Interviewer: The target is hydroxysteroid dehydrogenase-like protein 2 from Sarcoptes scabiei: MSSKANQFVCKLNHRGLCSQSDATMQIFEKAKPMIDDEMKKKINGTILFQVSGRNYFFKAQEAEPLTIEKVDEAPKADVTMITEEETFLKIATGKTKPAVAFMSGKLKIRGNIELAMRAEVMFKAIQNKGDE

The starting nanobody, numbered sequentially, is: QVQLQESGGGLVQAGGSLRLSCAASAANFRIFFMGWYRQAPGKERAAAAAADINGDGDAADSVKGRFTISRDNAKNTVYLQMNSLKPEDTAVYYCAAVVASPDNRKYWGQGTQVTVSS

This is the structural model for those sequences.
């Protein structure tokens, strides 16, 4: 991780709440516009990311709009990826390959692993742009 | 149902190199994540390198820059290239495969000894 941890500026939302504390959601917000219809079709499924106990529900189903939402209750998903935020950020920024995190036990994957692998392209797109 | 056989271990002087091979007997090698683990005397088995079904992988932090994992799906084989070996790399090295399926079943080889002399 670069020194950008000090660059997480606390920005108040319309309710006066600080949004900077959710670095995981910031990653997903960067990724969302990079997922075109062809990529959504190739992913074609639902992923629950459980990052430090927080639920982020990613839907990339062919006939549905693409959504990435933080949710209070864990919905059913085709695959669940369980990790700590530090590991998630390392994967998303390319500092750790998902395969290494998985085989070392820092990333747990339950359900359709092939779907999780198809969605990795989202993080690779972020990695190419996030250096800027 | 999956058998893994490591080879290429042995004795090498510090600073030297070794290449480990792991041959898999499996009906569909392409569904496995492949990894190399090592266990030094008195220590727990730890990941040294891992690659996904497409061969996209890396070494673990402790050996990054010195170890490289690669795979050849046509030969059902995964390799570990170990360079700049140090005495602390002395361990039994195990090949492992994890099925890319909901059960995440892991299969182990019997291991190959690598000994690095000072």
């Amino acid at each position: 991780m670069s020194s950008k941890a000090n660059q997480f500026v606390c920005k108040l939302n319309h309710r006066g709440l600080c949004s900077q504390s959710d670095a995981t959601m910031q990653i997903f917000e960067k990724a969302k516009p990079m997922i075109d219809d062809e990529m959504k079709k190739k992913i074609n499924g639902t992923i629950l990311f459980q990052v430090s106990g927080r639920n982020y529900f990613f839907k990339a189903q062919e006939a549905e709009p693409l959504t990435i939402e933080k949710v209070d209750e864990a919905p059913k998903a085709d695959v669940t990826m369980i990790t700590e935020e530090e590991t998630f950020l390392k994967i998303a920024t390319g500092k750790t390959k998902p395969a290494v995190a998985f085989m070392s036990g820092k990333l747990k994957i339950r359900g359709n692993i092939e779907l999780a692998m198809r969605a990795e392209v989202m993080f690779k797109a972020i990695q190419n742009k996030g250096d800027e | 149902q999956v058998q893994l056989q490591e080879s290429g271990g042995g004795l090498v002087q510090a600073g030297g190199s070794l290449r480990l091979s792991c041959a898999a007997s499996a009906a569909n090698f392409r569904i496995f994540f492949m990894g190399w683990y090592r266990q030094a005397p008195g220590k727990e088995r730890a990941a040294a390198a891992a690659a996904d079904i497409n061969g996209d992988g890396d070494a673990a932090d402790s050996v990054k820059g010195r170890f490289t994992i690669s795979r050849d799906n046509a030969k059902n084989t995964v390799y570990l290239q170990m360079n700049s070996l140090k005495p602390e790399d002395t361990a039994v090295y195990y090949c492992a495969a994890v099925v890319a399926s909901p059960d995440n079943r892991k299969y182990w080889g019997q291991g190959t000894q690598v000994t690095v002399s000072s």

Designer: All structures and binding effects here come from computation, not measurement.

Interviewer: What happens with the binder's glycine 57 to tyrosine in CDR2 and valine 99 to isoleucine in CDR3?

Designer: The modelled interaction gets far weaker. The original residues only graze the target's Lys97 and Ile113, respectively. The mutant has no reliable pose, so contacts cannot explain the loss.

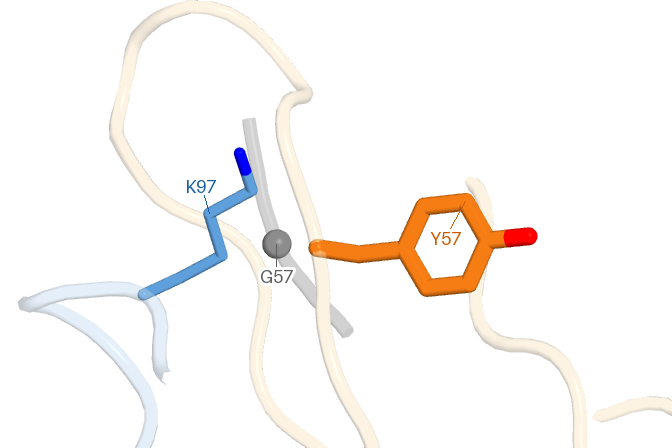
Glycine 57 to tyrosine near target Lys97, with the old side chain gray, the new orange and target residues blue. Here and below, any dashes link polar atoms that lie close in one sampled model; some don't hold up in repeat predictions, and the text doesn't count them.

Interviewer: And phenylalanine 33 to serine in CDR1, with aspartate 58 to arginine in CDR2?

Designer: That is expected to hurt badly, and no dependable pose emerges. Serine probably cannot cover the target's hydrophobic Ala99, Phe102, Ile113 and Met117 as the ring does. Arginine also puts positive charge where aspartate lay against target Lys97.

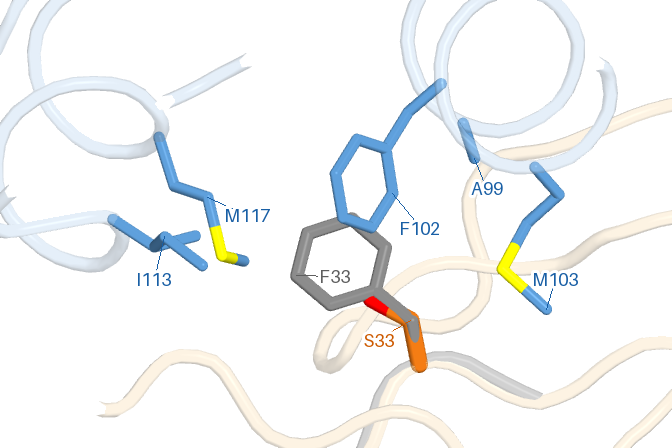
Phenylalanine 33 to serine, overlaid on the earlier pose, with target Phe102, Ile113 and Met117.

Interviewer: What about glycine 35 to arginine in CDR1 and aspartate 52 to tryptophan in CDR2?

Designer: Predicted binding falls sharply, again without a trustworthy pose. Both replacements add bulk, beside the target's Met103 and Met117 respectively, so crowding is plausible.

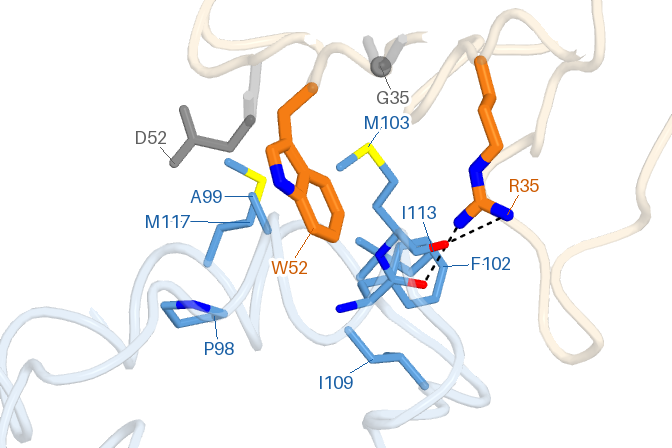
Glycine 35 to arginine and aspartate 52 to tryptophan, with target Met103 and Met117.

Interviewer: Phenylalanine 33 to tyrosine, with asparagine 104 to arginine in CDR3?

Designer: The modelled interaction weakens. Both positions lose the target's Ile113: tyrosine keeps the ring's other partners, while arginine shifts to target Phe102. Uncovering that hydrophobic side chain may be the cost.

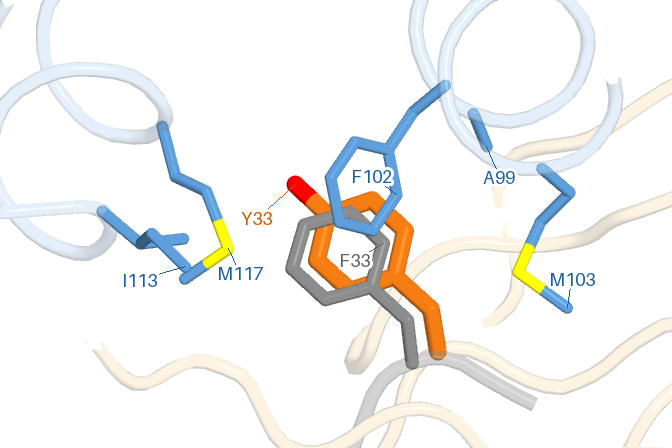
Phenylalanine 33 to tyrosine, with target Ala99, Phe102, Ile113 and Met117.

Interviewer: How about phenylalanine 33 to lysine, plus serine 101 to asparagine in CDR3?

Designer: This mutant is expected to bind much more weakly. Its pose is uncertain, but a charge would probably sit poorly in the target's hydrophobic patch. The serine only brushes target Gly111 and Ile113, and its share is unknown.

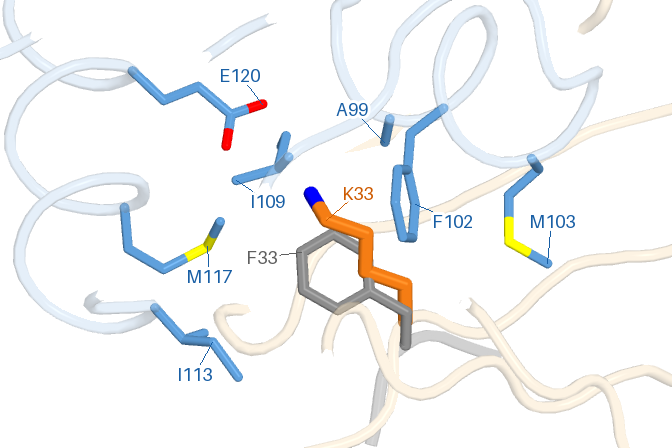
Phenylalanine 33 to lysine, with target Phe102, Ile113 and Met117.

Interviewer: Aspartate 56 to tryptophan in CDR2, and valine 98 to lysine in CDR3?

Designer: Together they are expected to hurt. Tryptophan gives up salt bridges to the target's Lys97 and Lys124 and hardly reaches its Ala99. The new lysine hydrogen-bonds to the backbone of target Phe102, apparently too little compensation. The starting nanobody remains the best design so far.

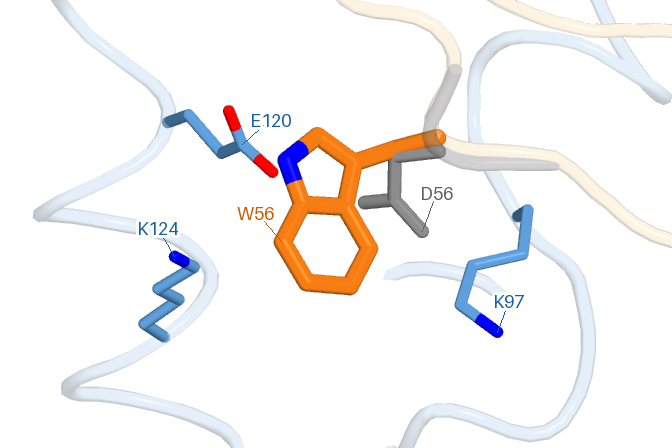
Aspartate 56 to tryptophan, with target Lys97, Glu120 and Lys124.

Interviewer: What comes of phenylalanine 32 to valine in CDR1 and asparagine 54 to phenylalanine in CDR2?

Designer: The modelled interaction gets much stronger, and both replacements carry forward. The old Phe32 has no lasting contact, whereas valine nestles against the target's Ile113 and Met117. The binder's Arg30 also gains a salt bridge to target Glu114. Perhaps valine lets CDR1 settle closer. Phe54 trades a faint touch on target Met117 for no stable contact, though it could still contribute.

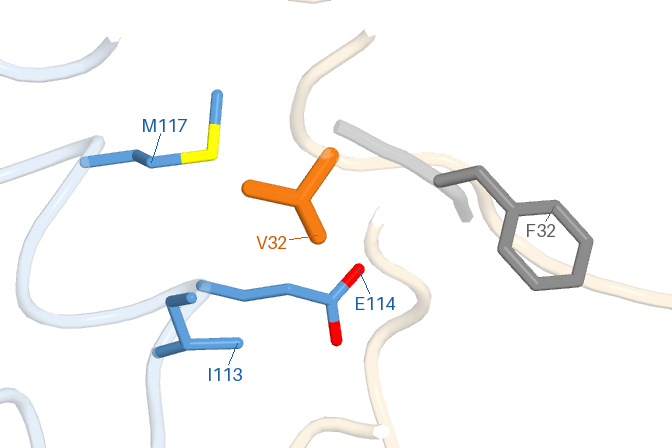
Phenylalanine 32 to valine, with target Ile113, Glu114 and Met117.

Interviewer: From there, phenylalanine 33 to leucine and glycine 57 to threonine?

Designer: Expect a large loss of affinity. Leucine gains the target's Met103 but loses Ile113. Threonine, like glycine, just skims target Lys97, and the binder's Asp56 loses its salt bridge there. Leucine's shape or glycine's lost flexibility could be responsible.

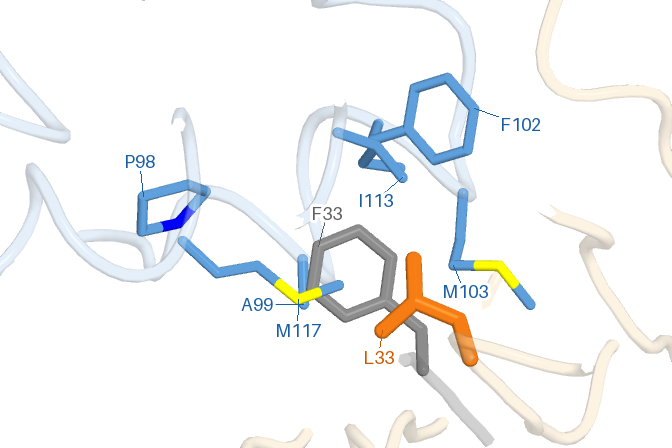
Phenylalanine 33 to leucine, with target Phe102, Met103, Ile113 and Met117.

Interviewer: And isoleucine 53 to asparagine in CDR2, with valine 99 to proline?

Designer: These are expected to help, giving a new best design so far. Neither does much directly: position 53 loses its light touch on the target's Met117, and proline grazes its Ile113. Elsewhere, the binder's Phe33, Val98 and Lys106 gain target Ile109, Met103 and Phe102, respectively. Proline may steady CDR3, while asparagine may suit an exposed position.

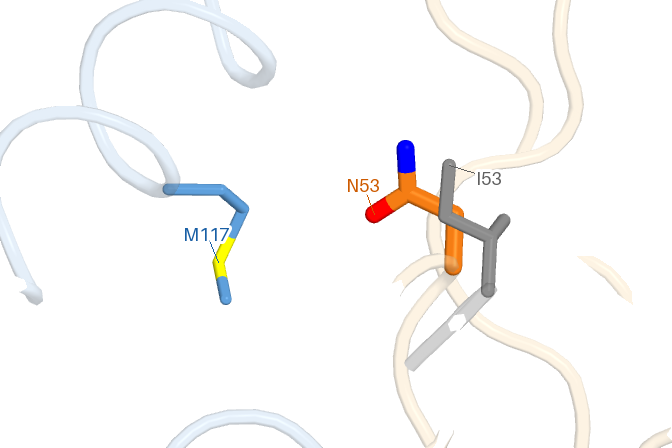
Isoleucine 53 to asparagine, with target Met117.

Interviewer: What about valine 32 to alanine with glycine 35 to aspartate?

Designer: The modelled interaction becomes far weaker. Alanine still reaches the target's Ile113 and adds Met117. Aspartate presses a charge against target Met103, which glycine scarcely touched, and the binder's framework Tyr37 loses its hydrogen bond to that residue's backbone. That disruption is a plausible cause.

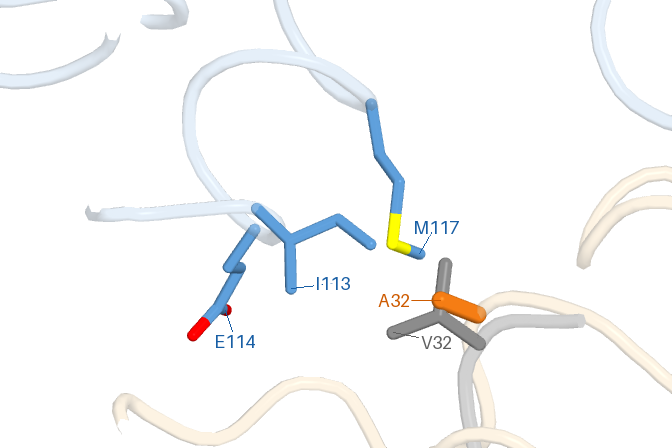
Valine 32 to alanine, with target Ile113, Glu114 and Met117.

Interviewer: Arginine 30 to tyrosine in CDR1, with valine 32 to methionine?

Designer: Predicted binding drops. Methionine extends from the target's Ile113 to Glu114 and Met117, but tyrosine cannot reproduce arginine's salt bridge to Glu114. The added packing seemingly does not make up for it.

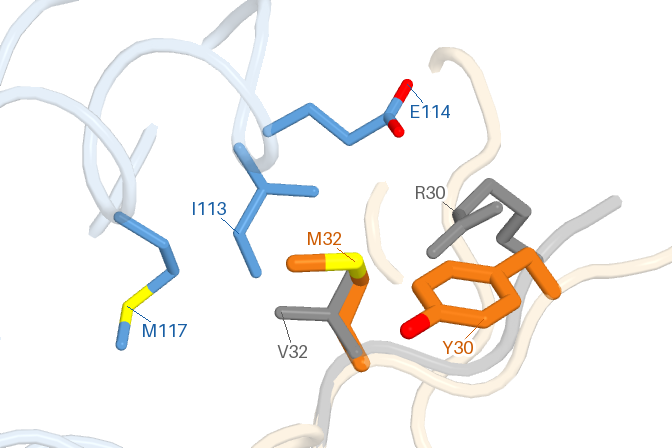
Arginine 30 to tyrosine and valine 32 to methionine, with target Ile113, Glu114 and Met117.

Interviewer: And arginine 30 to proline, with glycine 57 to asparagine?

Designer: This pair is expected to hurt too. The salt bridge to target Glu114 goes again, suggesting that arginine matters. Asparagine stays at the fringe of target Lys97, while the binder's Asp56 loses its salt bridge to that lysine.

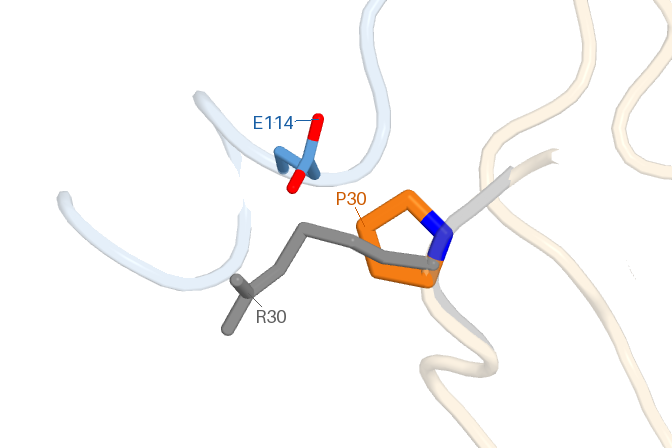
Arginine 30 to proline, with target Glu114.

Interviewer: How do valine 32 to proline and aspartate 52 to serine fare?

Designer: The modelled interaction weakens greatly. Proline keeps the target's Ile113 and adds Glu114, and serine sits closer to its Met117 than aspartate did. Those contacts don't explain it. The loops may shift, since the binder's Asp56 and Val98 lose target Lys97 and Met103, respectively.

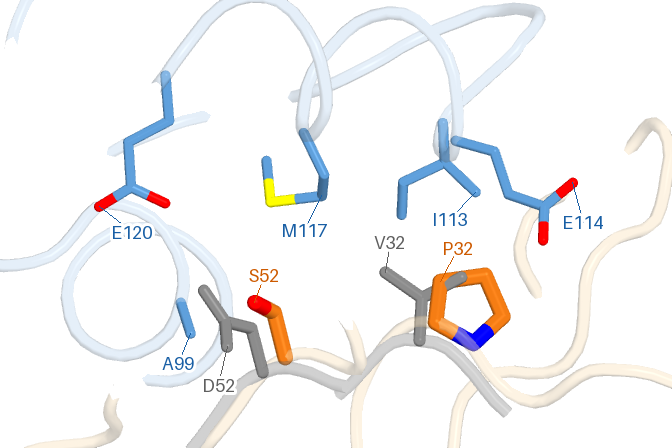
Valine 32 to proline and aspartate 52 to serine, with target Ile113, Glu114 and Met117.

Interviewer: What about phenylalanine 33 to isoleucine and aspartate 56 to asparagine?

Designer: The modelled interaction gets stronger, so both are kept. Isoleucine trades the target's Ile109 for Met103 and, unlike leucine, retains Ile113. Asparagine gives up the salt bridges but hydrogen-bonds to target Glu120 and Lys124. Aspartate sat near Glu120's like charge, so a neutral amide plausibly suits this mixed patch. The gain cannot be assigned to either replacement alone.

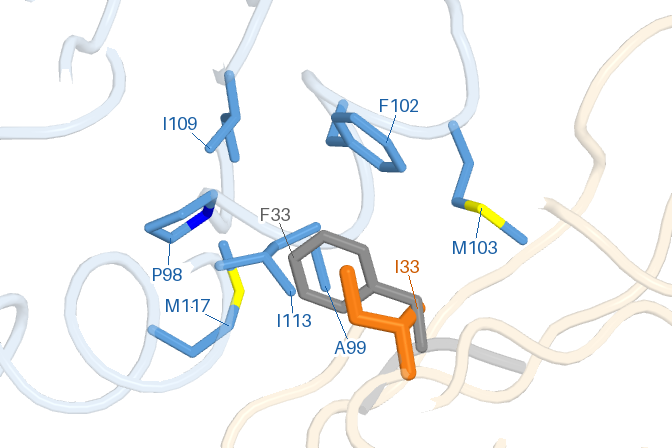
Phenylalanine 33 to isoleucine, with target Ala99, Phe102, Met103, Ile113 and Met117.

Interviewer: And valine 32 to lysine with aspartate 52 to tyrosine?

Designer: Predicted affinity falls steeply. Lysine forms a salt bridge to the target's Glu114, but the binder's Asn53 loses its hydrogen bond there. Positions 32 and 33 both lose target Met117, although tyrosine keeps it. Disturbed hydrophobic packing may outweigh the new charge pair.

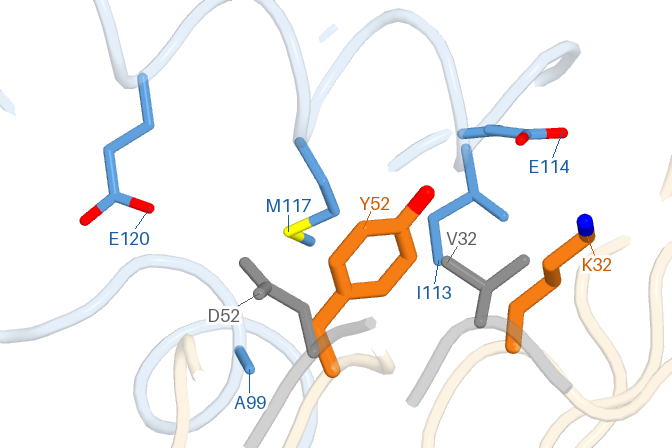
Valine 32 to lysine and aspartate 52 to tyrosine, with target Ile113, Glu114 and Met117.

Interviewer: Which design comes out best overall?

Designer: The one carrying Val32, Ile33, Asn53, Phe54, Asn56 and Pro99. It has a confident predicted interface and is expected to bind far more strongly than the start: QVQLQESGGGLVQAGGSLRLSCAASAANFRIVIMGWYRQAPGKERAAAAAADNFGNGDAADSVKGRFTISRDNAKNTVYLQMNSLKPEDTAVYYCAAVPASPDNRKYWGQGTQVTVSS

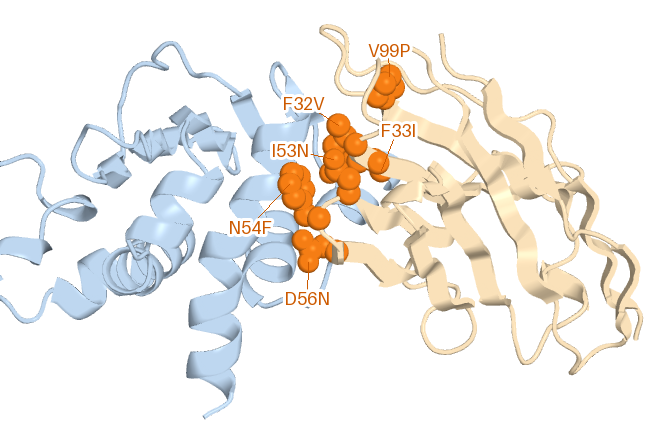
The final complex, with the target pale blue, the binder pale orange and side chains that differ from the start as orange spheres.

Interviewer: What does this target want from a binder?

Designer: The predictions favor hydrophobic cover for its helical patch of Ala99, Phe102, Met103, Ile113 and Met117. The binder's branched Val32 and Ile33 supply much of that, with Ala47 and Ala50 against target Met103 and Phe54 ending up against target Glu114, Met117 and Arg118.

Around the patch, they favor matched polar partners: the binder's positive Arg30 and polar Asn53 for target Glu114, and neutral Asn56 for target Glu120 and Lys124. The binder's Tyr37, Lys64 and Asn104 hydrogen-bond to the target's backbone, and Pro99 may support CDR3.

They disfavor polar or charged residues at binder position 33, where even leucine features in a weaker mutant. Every mutant replacing the binder's Arg30, Val32, Gly35, Asp52 or Gly57 is also predicted to be weaker, although replacements always come in pairs, so individual blame remains an inference.